Interviewer: The starting design is a 68-residue minibinder against the protein component of ribonuclease P from Actinomycetota.

The target is: MPDTRRRKRGRLSRSAEFERAYRQGRSHSNRHLVVYAFARGTGEEPRLGVSVSRKVGGAVDRNRVKRLLREAYAAEVELVPAGHDVVVVARPSARELAEREGLQGVRAALRELLEKAGSR

The binder is: QEEEEEEEELKKIFELLKKEHPELSLEELANGFFAGLVMSGKFSAEDLEKVKEFFEKNGVEINDFELQ

How does it sit?

Designer: Every structure and outcome here is a computer prediction, with no laboratory measurement behind it. Binder L10, I13, L17, F33, L37 and F43 gather around an aromatic patch, target F18 and Y22. Binder helix 2 lies across the target's sheet, where binder E28 meets target V34, Y36 and R91. The binder's tail pairs its backbone with target L48 and V50, and acidic side chains form salt bridges to target R14, R54, K55, K66 and R70.

Interviewer: What does L24E/E66D/L67G do?

Designer: Predicted affinity decreases, so the start remains the incumbent, our best design so far. Binder E24 trades nonpolar contact with target V34 and Y36 for a hydrogen bond to S27. The shorter binder D66 still reaches target R70 but loses K66, and glycine gives up contact with target R47. Any of these losses could contribute.

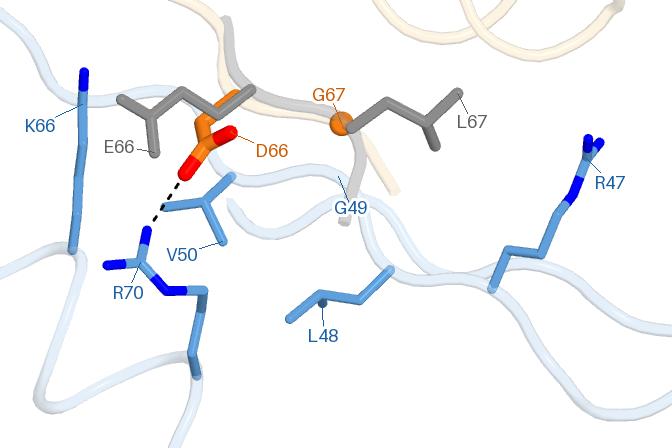
E66D/L67G near target R47, K66 and R70, with old side chains gray, new ones orange and target residues blue. These views use one predicted model apiece and draw its polar contacts as dashes; the description keeps to bonds found in a majority of the models.

Interviewer: And E28R/N31D/E66R?

Designer: That variant is predicted to bind far worse. Binder R28 puts a positive charge beside target R91, and binder R66 forfeits the salt bridges to target K66 and R70. Binder D31 only grazes the sheet. Both arginines keep their backbone hydrogen bonds, so the charge reversals against a basic surface are the likely problem.

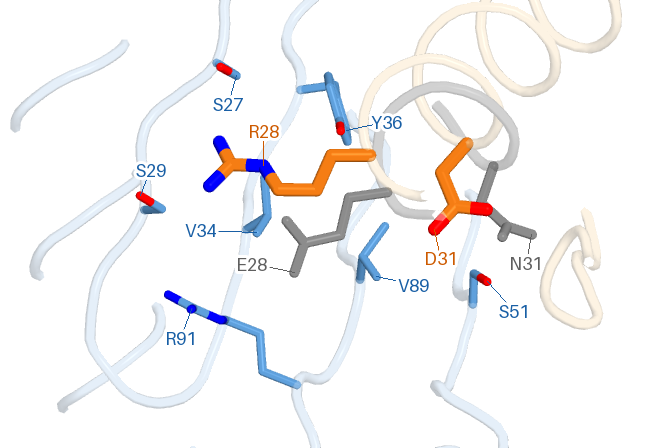
E28R/N31D beside target V34, Y36, V89 and R91.

Interviewer: What about L29I?

Designer: It is predicted to boost binding and becomes the incumbent. Leucine and isoleucine both just brush target Y36, so the contacts don't explain the gain.

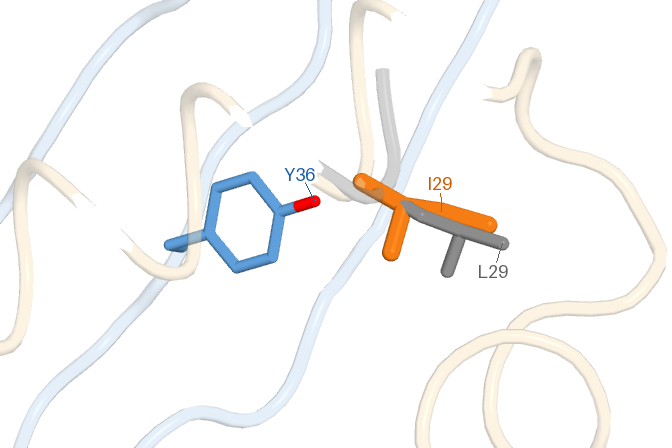
L29I next to target Y36.

Interviewer: How does D47E fare?

Designer: Predicted affinity is about the same, and the substitution isn't kept. The longer side chain rests against target R14, but aspartate already makes that salt bridge, so the extra reach seems to add little.

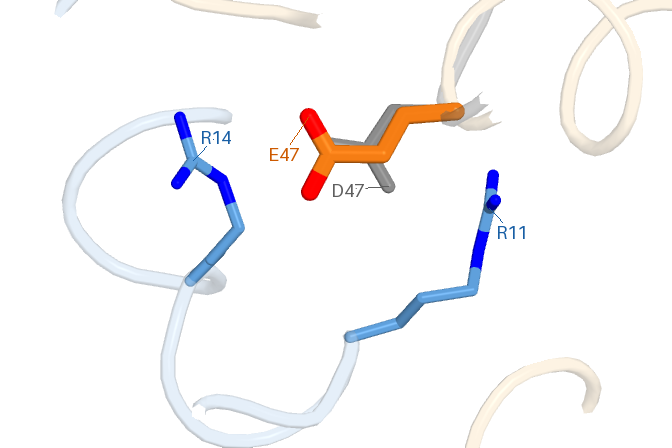
D47E with target R11 and R14.

Interviewer: What happens with E2V/E20M/E28G/F65S?

Designer: Predicted affinity decreases sharply. Glycine removes binder E28's hold on target V34, Y36 and R91, and may loosen the helix. Serine removes the ring that covers target G49 and V87, while binder M20 scarcely reaches target Y22. Binder position 2 has no lasting contact either way, making the losses along the sheet likelier causes.

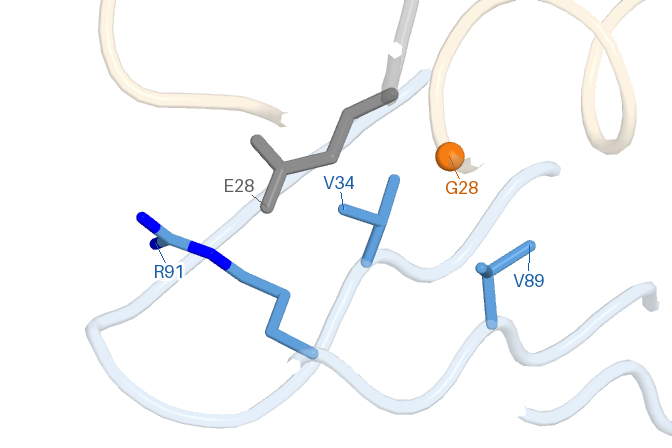
E28G facing target V34, V89 and R91.

Interviewer: And E28W/F43W/D47R/L67M?

Designer: This combination is predicted to diminish binding greatly. Binder W28 covers target V34, V89 and R91 but cannot form a salt bridge. The binder's new R47 pairs with target E17, yet faces the like charge of R14. Binder W43 retains target F18, and binder M67 meets target R47. Added bulk apparently doesn't make up for the lost acids.

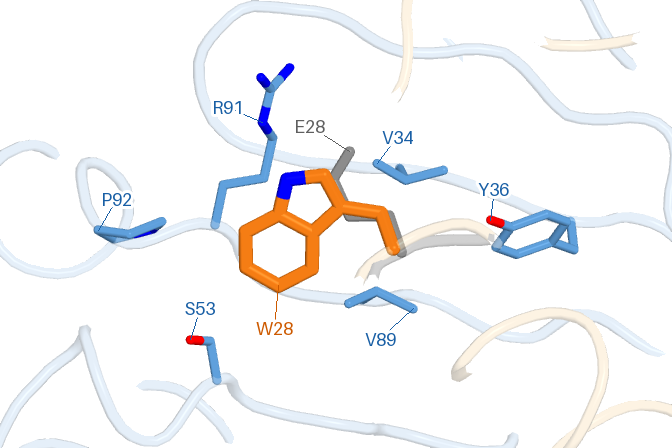
E28W among target V34, Y36, V89 and R91.

Interviewer: What of E28Q/F43W/L67Q?

Designer: It is predicted to bind much worse. Binder Q28 has nearly glutamate's shape and keeps target V34 and Y36, but loses R91, which suggests that the charge matters. However, binder W43 also loses steady contact with the target, so the cause may be shared. Binder position 67 stays peripheral.

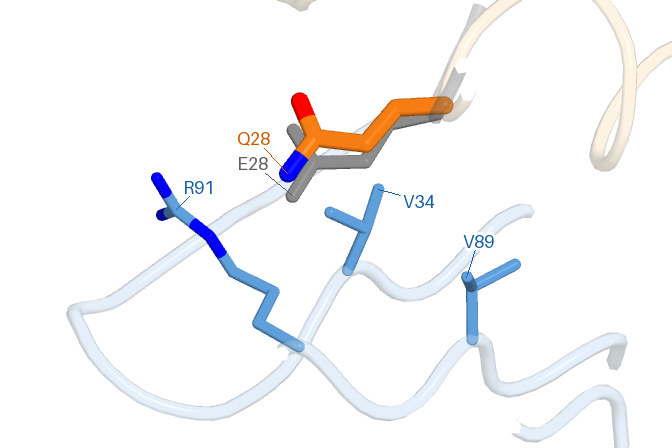
E28Q beside target V34, V89 and R91.

Interviewer: What does E9K do?

Designer: Predicted binding is essentially unchanged, so the incumbent stays. Lysine touches target S15 where glutamate makes a hydrogen bond. Nearby, target R11 gains a salt bridge from binder E2 but also a like-charged neighbour, binder K50. These shifts may cancel.

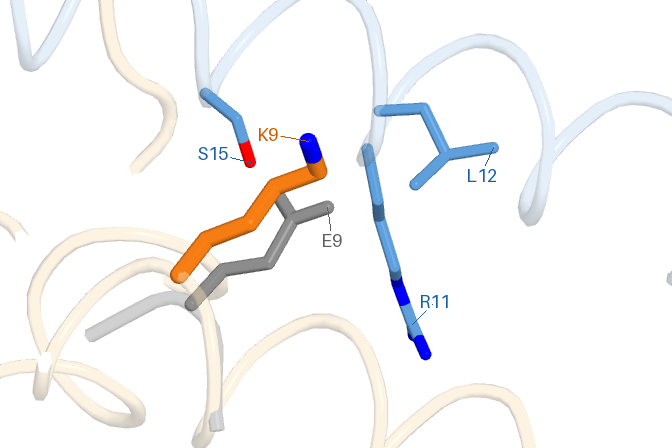
E9K near target R11, L12 and S15.

Interviewer: And H21Y?

Designer: Predicted affinity holds about level, and the variant is set aside. Tyrosine lies against target S27 and Y36, exchanging histidine's hydrogen bond to S27 for one to the backbone of target G25. That looks like an even trade.

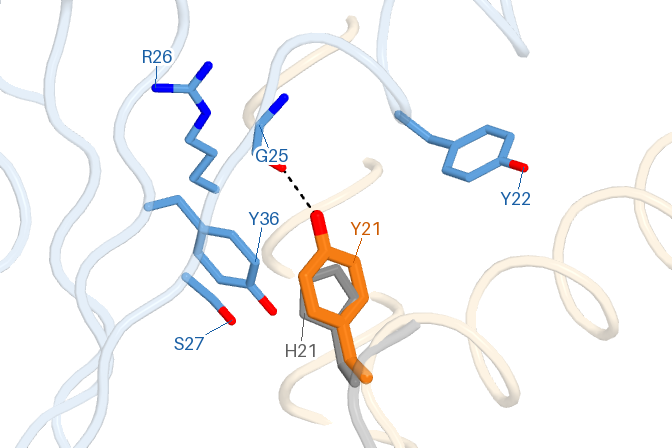
H21Y with target G25, S27 and Y36.

Interviewer: How about E6M/L16K/D47E?

Designer: Predicted affinity increases, and all three join L29I in the incumbent. Binder M6 gives up a salt bridge with target R14 to lie against F18, a good partner for a flexible nonpolar chain. Binder E47 keeps R14 paired. Binder K16 bridges to target E19, despite nearby R23. Since D47E alone is neutral, the other substitutions probably contribute, though neither is isolated.

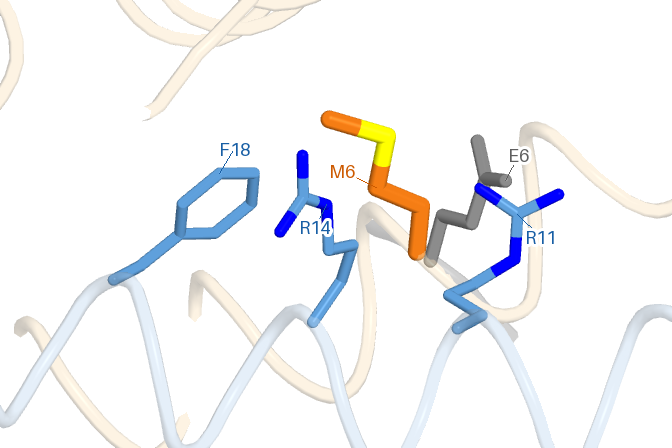
E6M near target R11, R14 and F18.

Interviewer: What comes of L24Y/E28Q/E61L/Q68L?

Designer: A large decrease in predicted affinity. Binder Q28 and L61 lose the salt bridges to target R91 and R54, and binder Y24 leaves target V34. Binder L68 preserves the contacts with target L48 and R70, so the other three substitutions are more suspect.

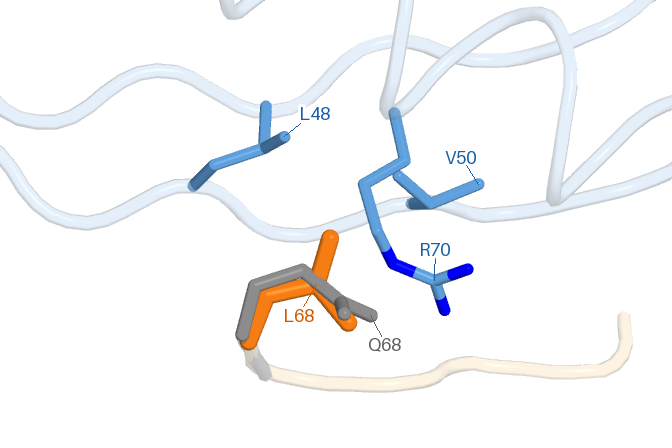
Q68L alongside target L48, V50 and R70.

Interviewer: And L67K?

Designer: It is predicted to diminish binding. Leucine rests against target R47, whereas lysine brings a positive charge close to it. Repulsion is a plausible cost here, though contacts also vanish elsewhere, including that between binder M39 and target V87.

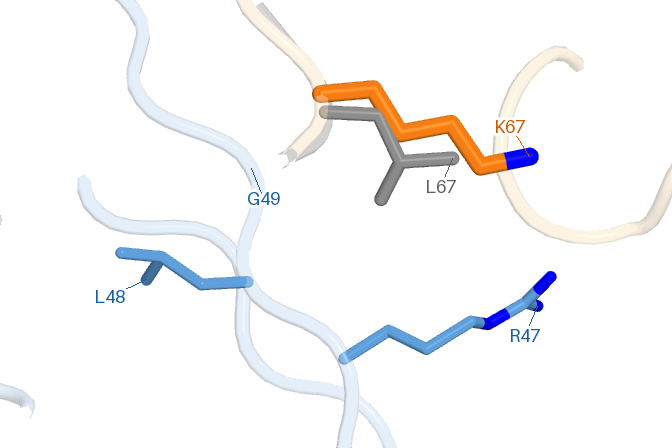
L67K beside target R47, L48 and G49.

Interviewer: What about E9K/H21Y/A35G/L67K?

Designer: This variant is predicted to bind better, and all four substitutions carry forward. Binder K9 now reaches target F18 and forms a salt bridge with E19. Binder Y21 hydrogen-bonds to the backbone of target S27, and binder I13 settles against target F18 and Y22. Yet binder G35 has less contact with target V87, and binder K67 still faces target R47. Singly, E9K and H21Y are neutral on an earlier incumbent and L67K is unfavourable, so the gain may come from A35G or from the changed surroundings.

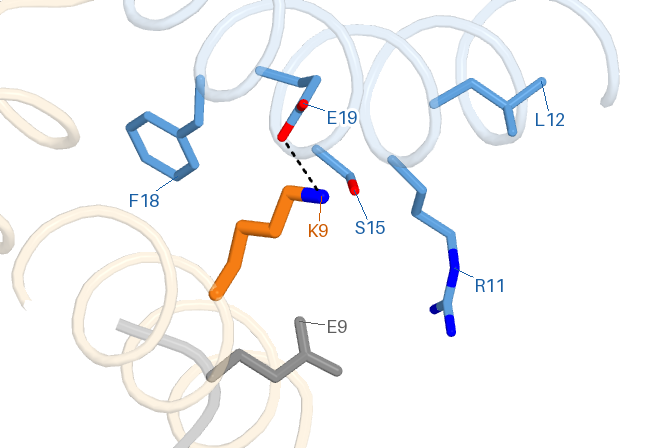
E9K with target S15, F18 and E19.

Interviewer: How does I13M fare?

Designer: Predicted affinity decreases. Methionine keeps target F18 and Y22 and adds E19, but binder K9 and E20 fit less closely against target E19 and Y22 respectively. The longer chain may disturb its neighbours.

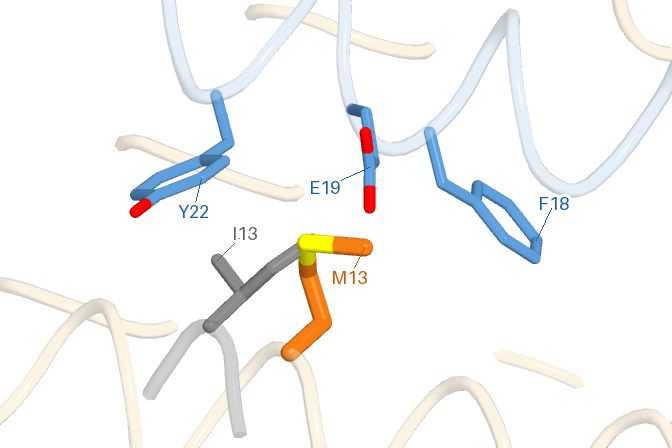
I13M against target F18, E19 and Y22.

Interviewer: And E2L/I13V/K16M?

Designer: That one is predicted to bind worse. The smaller binder V13 hardly reaches target F18 and Y22, and binder L2 lets go of target R11. Binder M16 keeps target Y22, but E19 loses its salt bridges from binder positions 9 and 16. Both looser packing and lost charge pairing could be responsible.

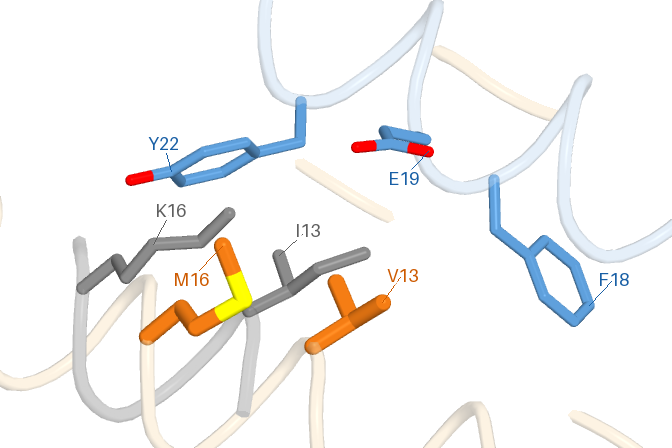
I13V/K16M near target F18, E19 and Y22.

Interviewer: What does L10P/L37F/Q68R do?

Designer: It is predicted to diminish binding severely. Binder P10 loses target F18, and proline, lacking a backbone amide hydrogen, probably distorts helix 1. Binder R68 keeps its backbone pairing with target L48 but leaves R70. Binder F37 retains target F18 and adds A21, though its own effect can't be separated.

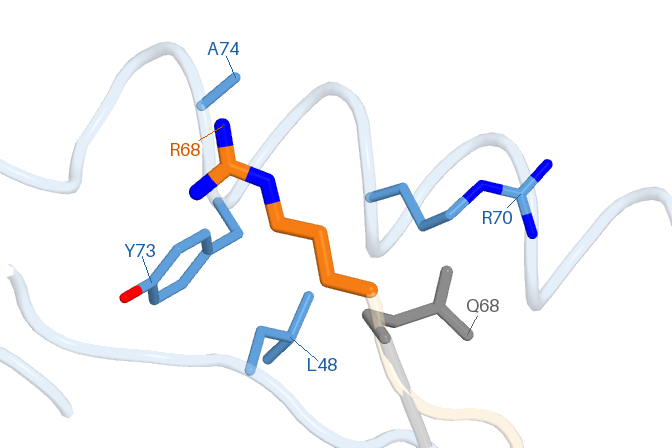
Q68R near target L48, R70, Y73 and A74.

Interviewer: What about E28D/G36A/F43S/N63S?

Designer: Predicted affinity decreases steeply. Binder D28 keeps the salt bridge to target R91 but no longer lies against it. Binder S43 abandons target E17 and F18, and binder S63 shifts its hydrogen bond from target S51 to the V52 backbone. Although binder A36 gains target Y22 and F38, binder M6 and K9 also leave F18, so uncovering that ring may be costly.

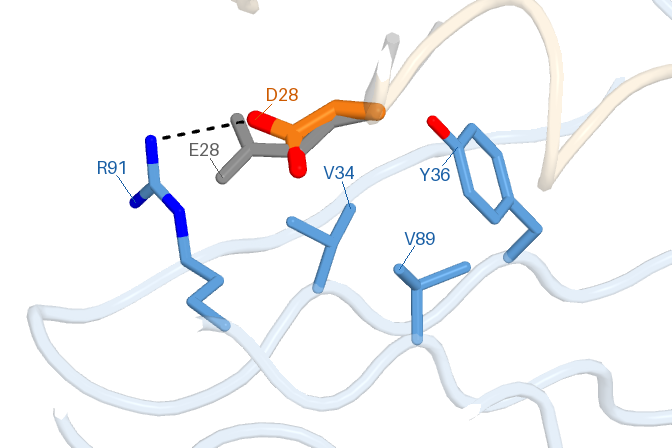
E28D with target V34, Y36, V89 and R91.

Interviewer: And Y21S/G35Y/K42Q?

Designer: The variant is predicted to bind far worse. Binder S21 loses target S27, and binder Q42 only skims target E17. Binder Y35 gains target S51 and V87, but a large ring in place of glycine might shift how helix 2 sits on the sheet.

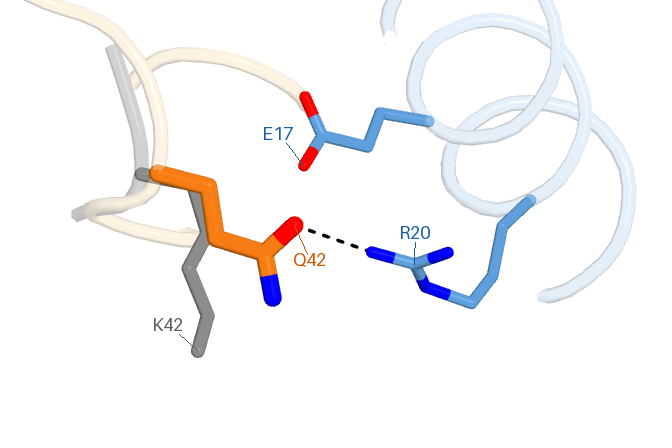
K42Q near target E17 and R20.

Interviewer: How about E27D/N31S/E61D/Q68N?

Designer: Predicted affinity decreases greatly. Each substitution shortens a side chain. Binder D27 loses the hydrogen bond to target S53 and the salt bridge to K55, and binder N68 loses target R70. Binder D61 still pairs with target R54, while binder S31 stays marginal. Similar chemistry seems insufficient without the reach.

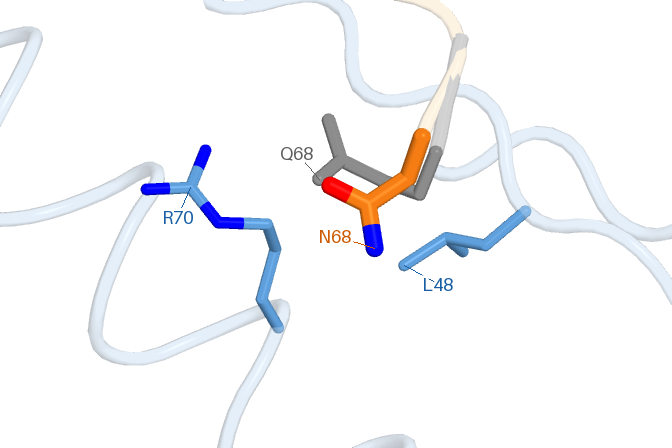
Q68N beside target L48 and R70.

Interviewer: Which design is best overall?

Designer: The incumbent carrying E6M/E9K/L16K/H21Y/L29I/A35G/D47E/L67K. It is predicted to bind far better than the start, and its interface is modelled with confidence.

Its sequence is: QEEEEMEEKLKKIFEKLKKEYPELSLEEIANGFFGGLVMSGKFSAEELEKVKEFFEKNGVEINDFEKQ

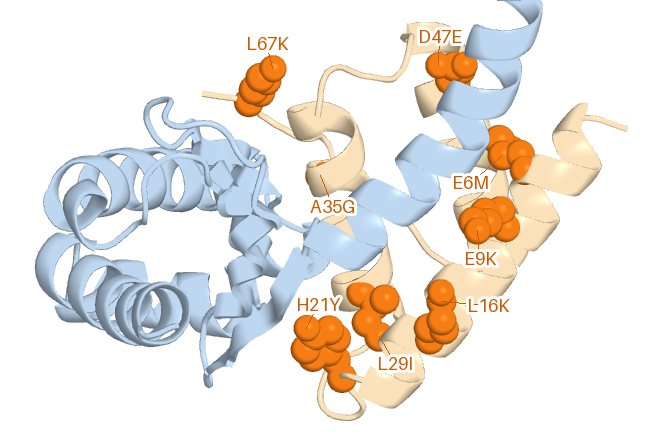
The whole final complex, with the target pale blue, the binder pale orange and side chains that differ from the start as orange spheres.

Interviewer: What does this target want from a binder?

Designer: The predictions favor a nonpolar cover over target F18 and Y22, supplied by binder M6, L10, I13, L17, F33, L37 and F43. Fit appears to matter, since isoleucine does better than methionine at position 13. At the rim, binder K9 and K16 pair with target E19, and binder Y21 meets target S27, though these arrive only in combinations.

For most of the basic surface, they favor acids with enough reach: binder E27 for target K55, binder E28 for target R91, binder E47 for target R14, binder E61 for target R54, and binder E66 for target K66 and R70. Every variant replacing E28 is predicted to bind far worse, although each carries other substitutions too. Along the sheet, they favor keeping binder M39, the ring of F65, and the tail's backbone pairing through E66 and Q68.

The changes to avoid, by these predictions, are reversing or neutralizing those acids, shortening side chains that only just reach their partners, putting proline in helix 1, and stripping nonpolar cover from target F18 and Y22.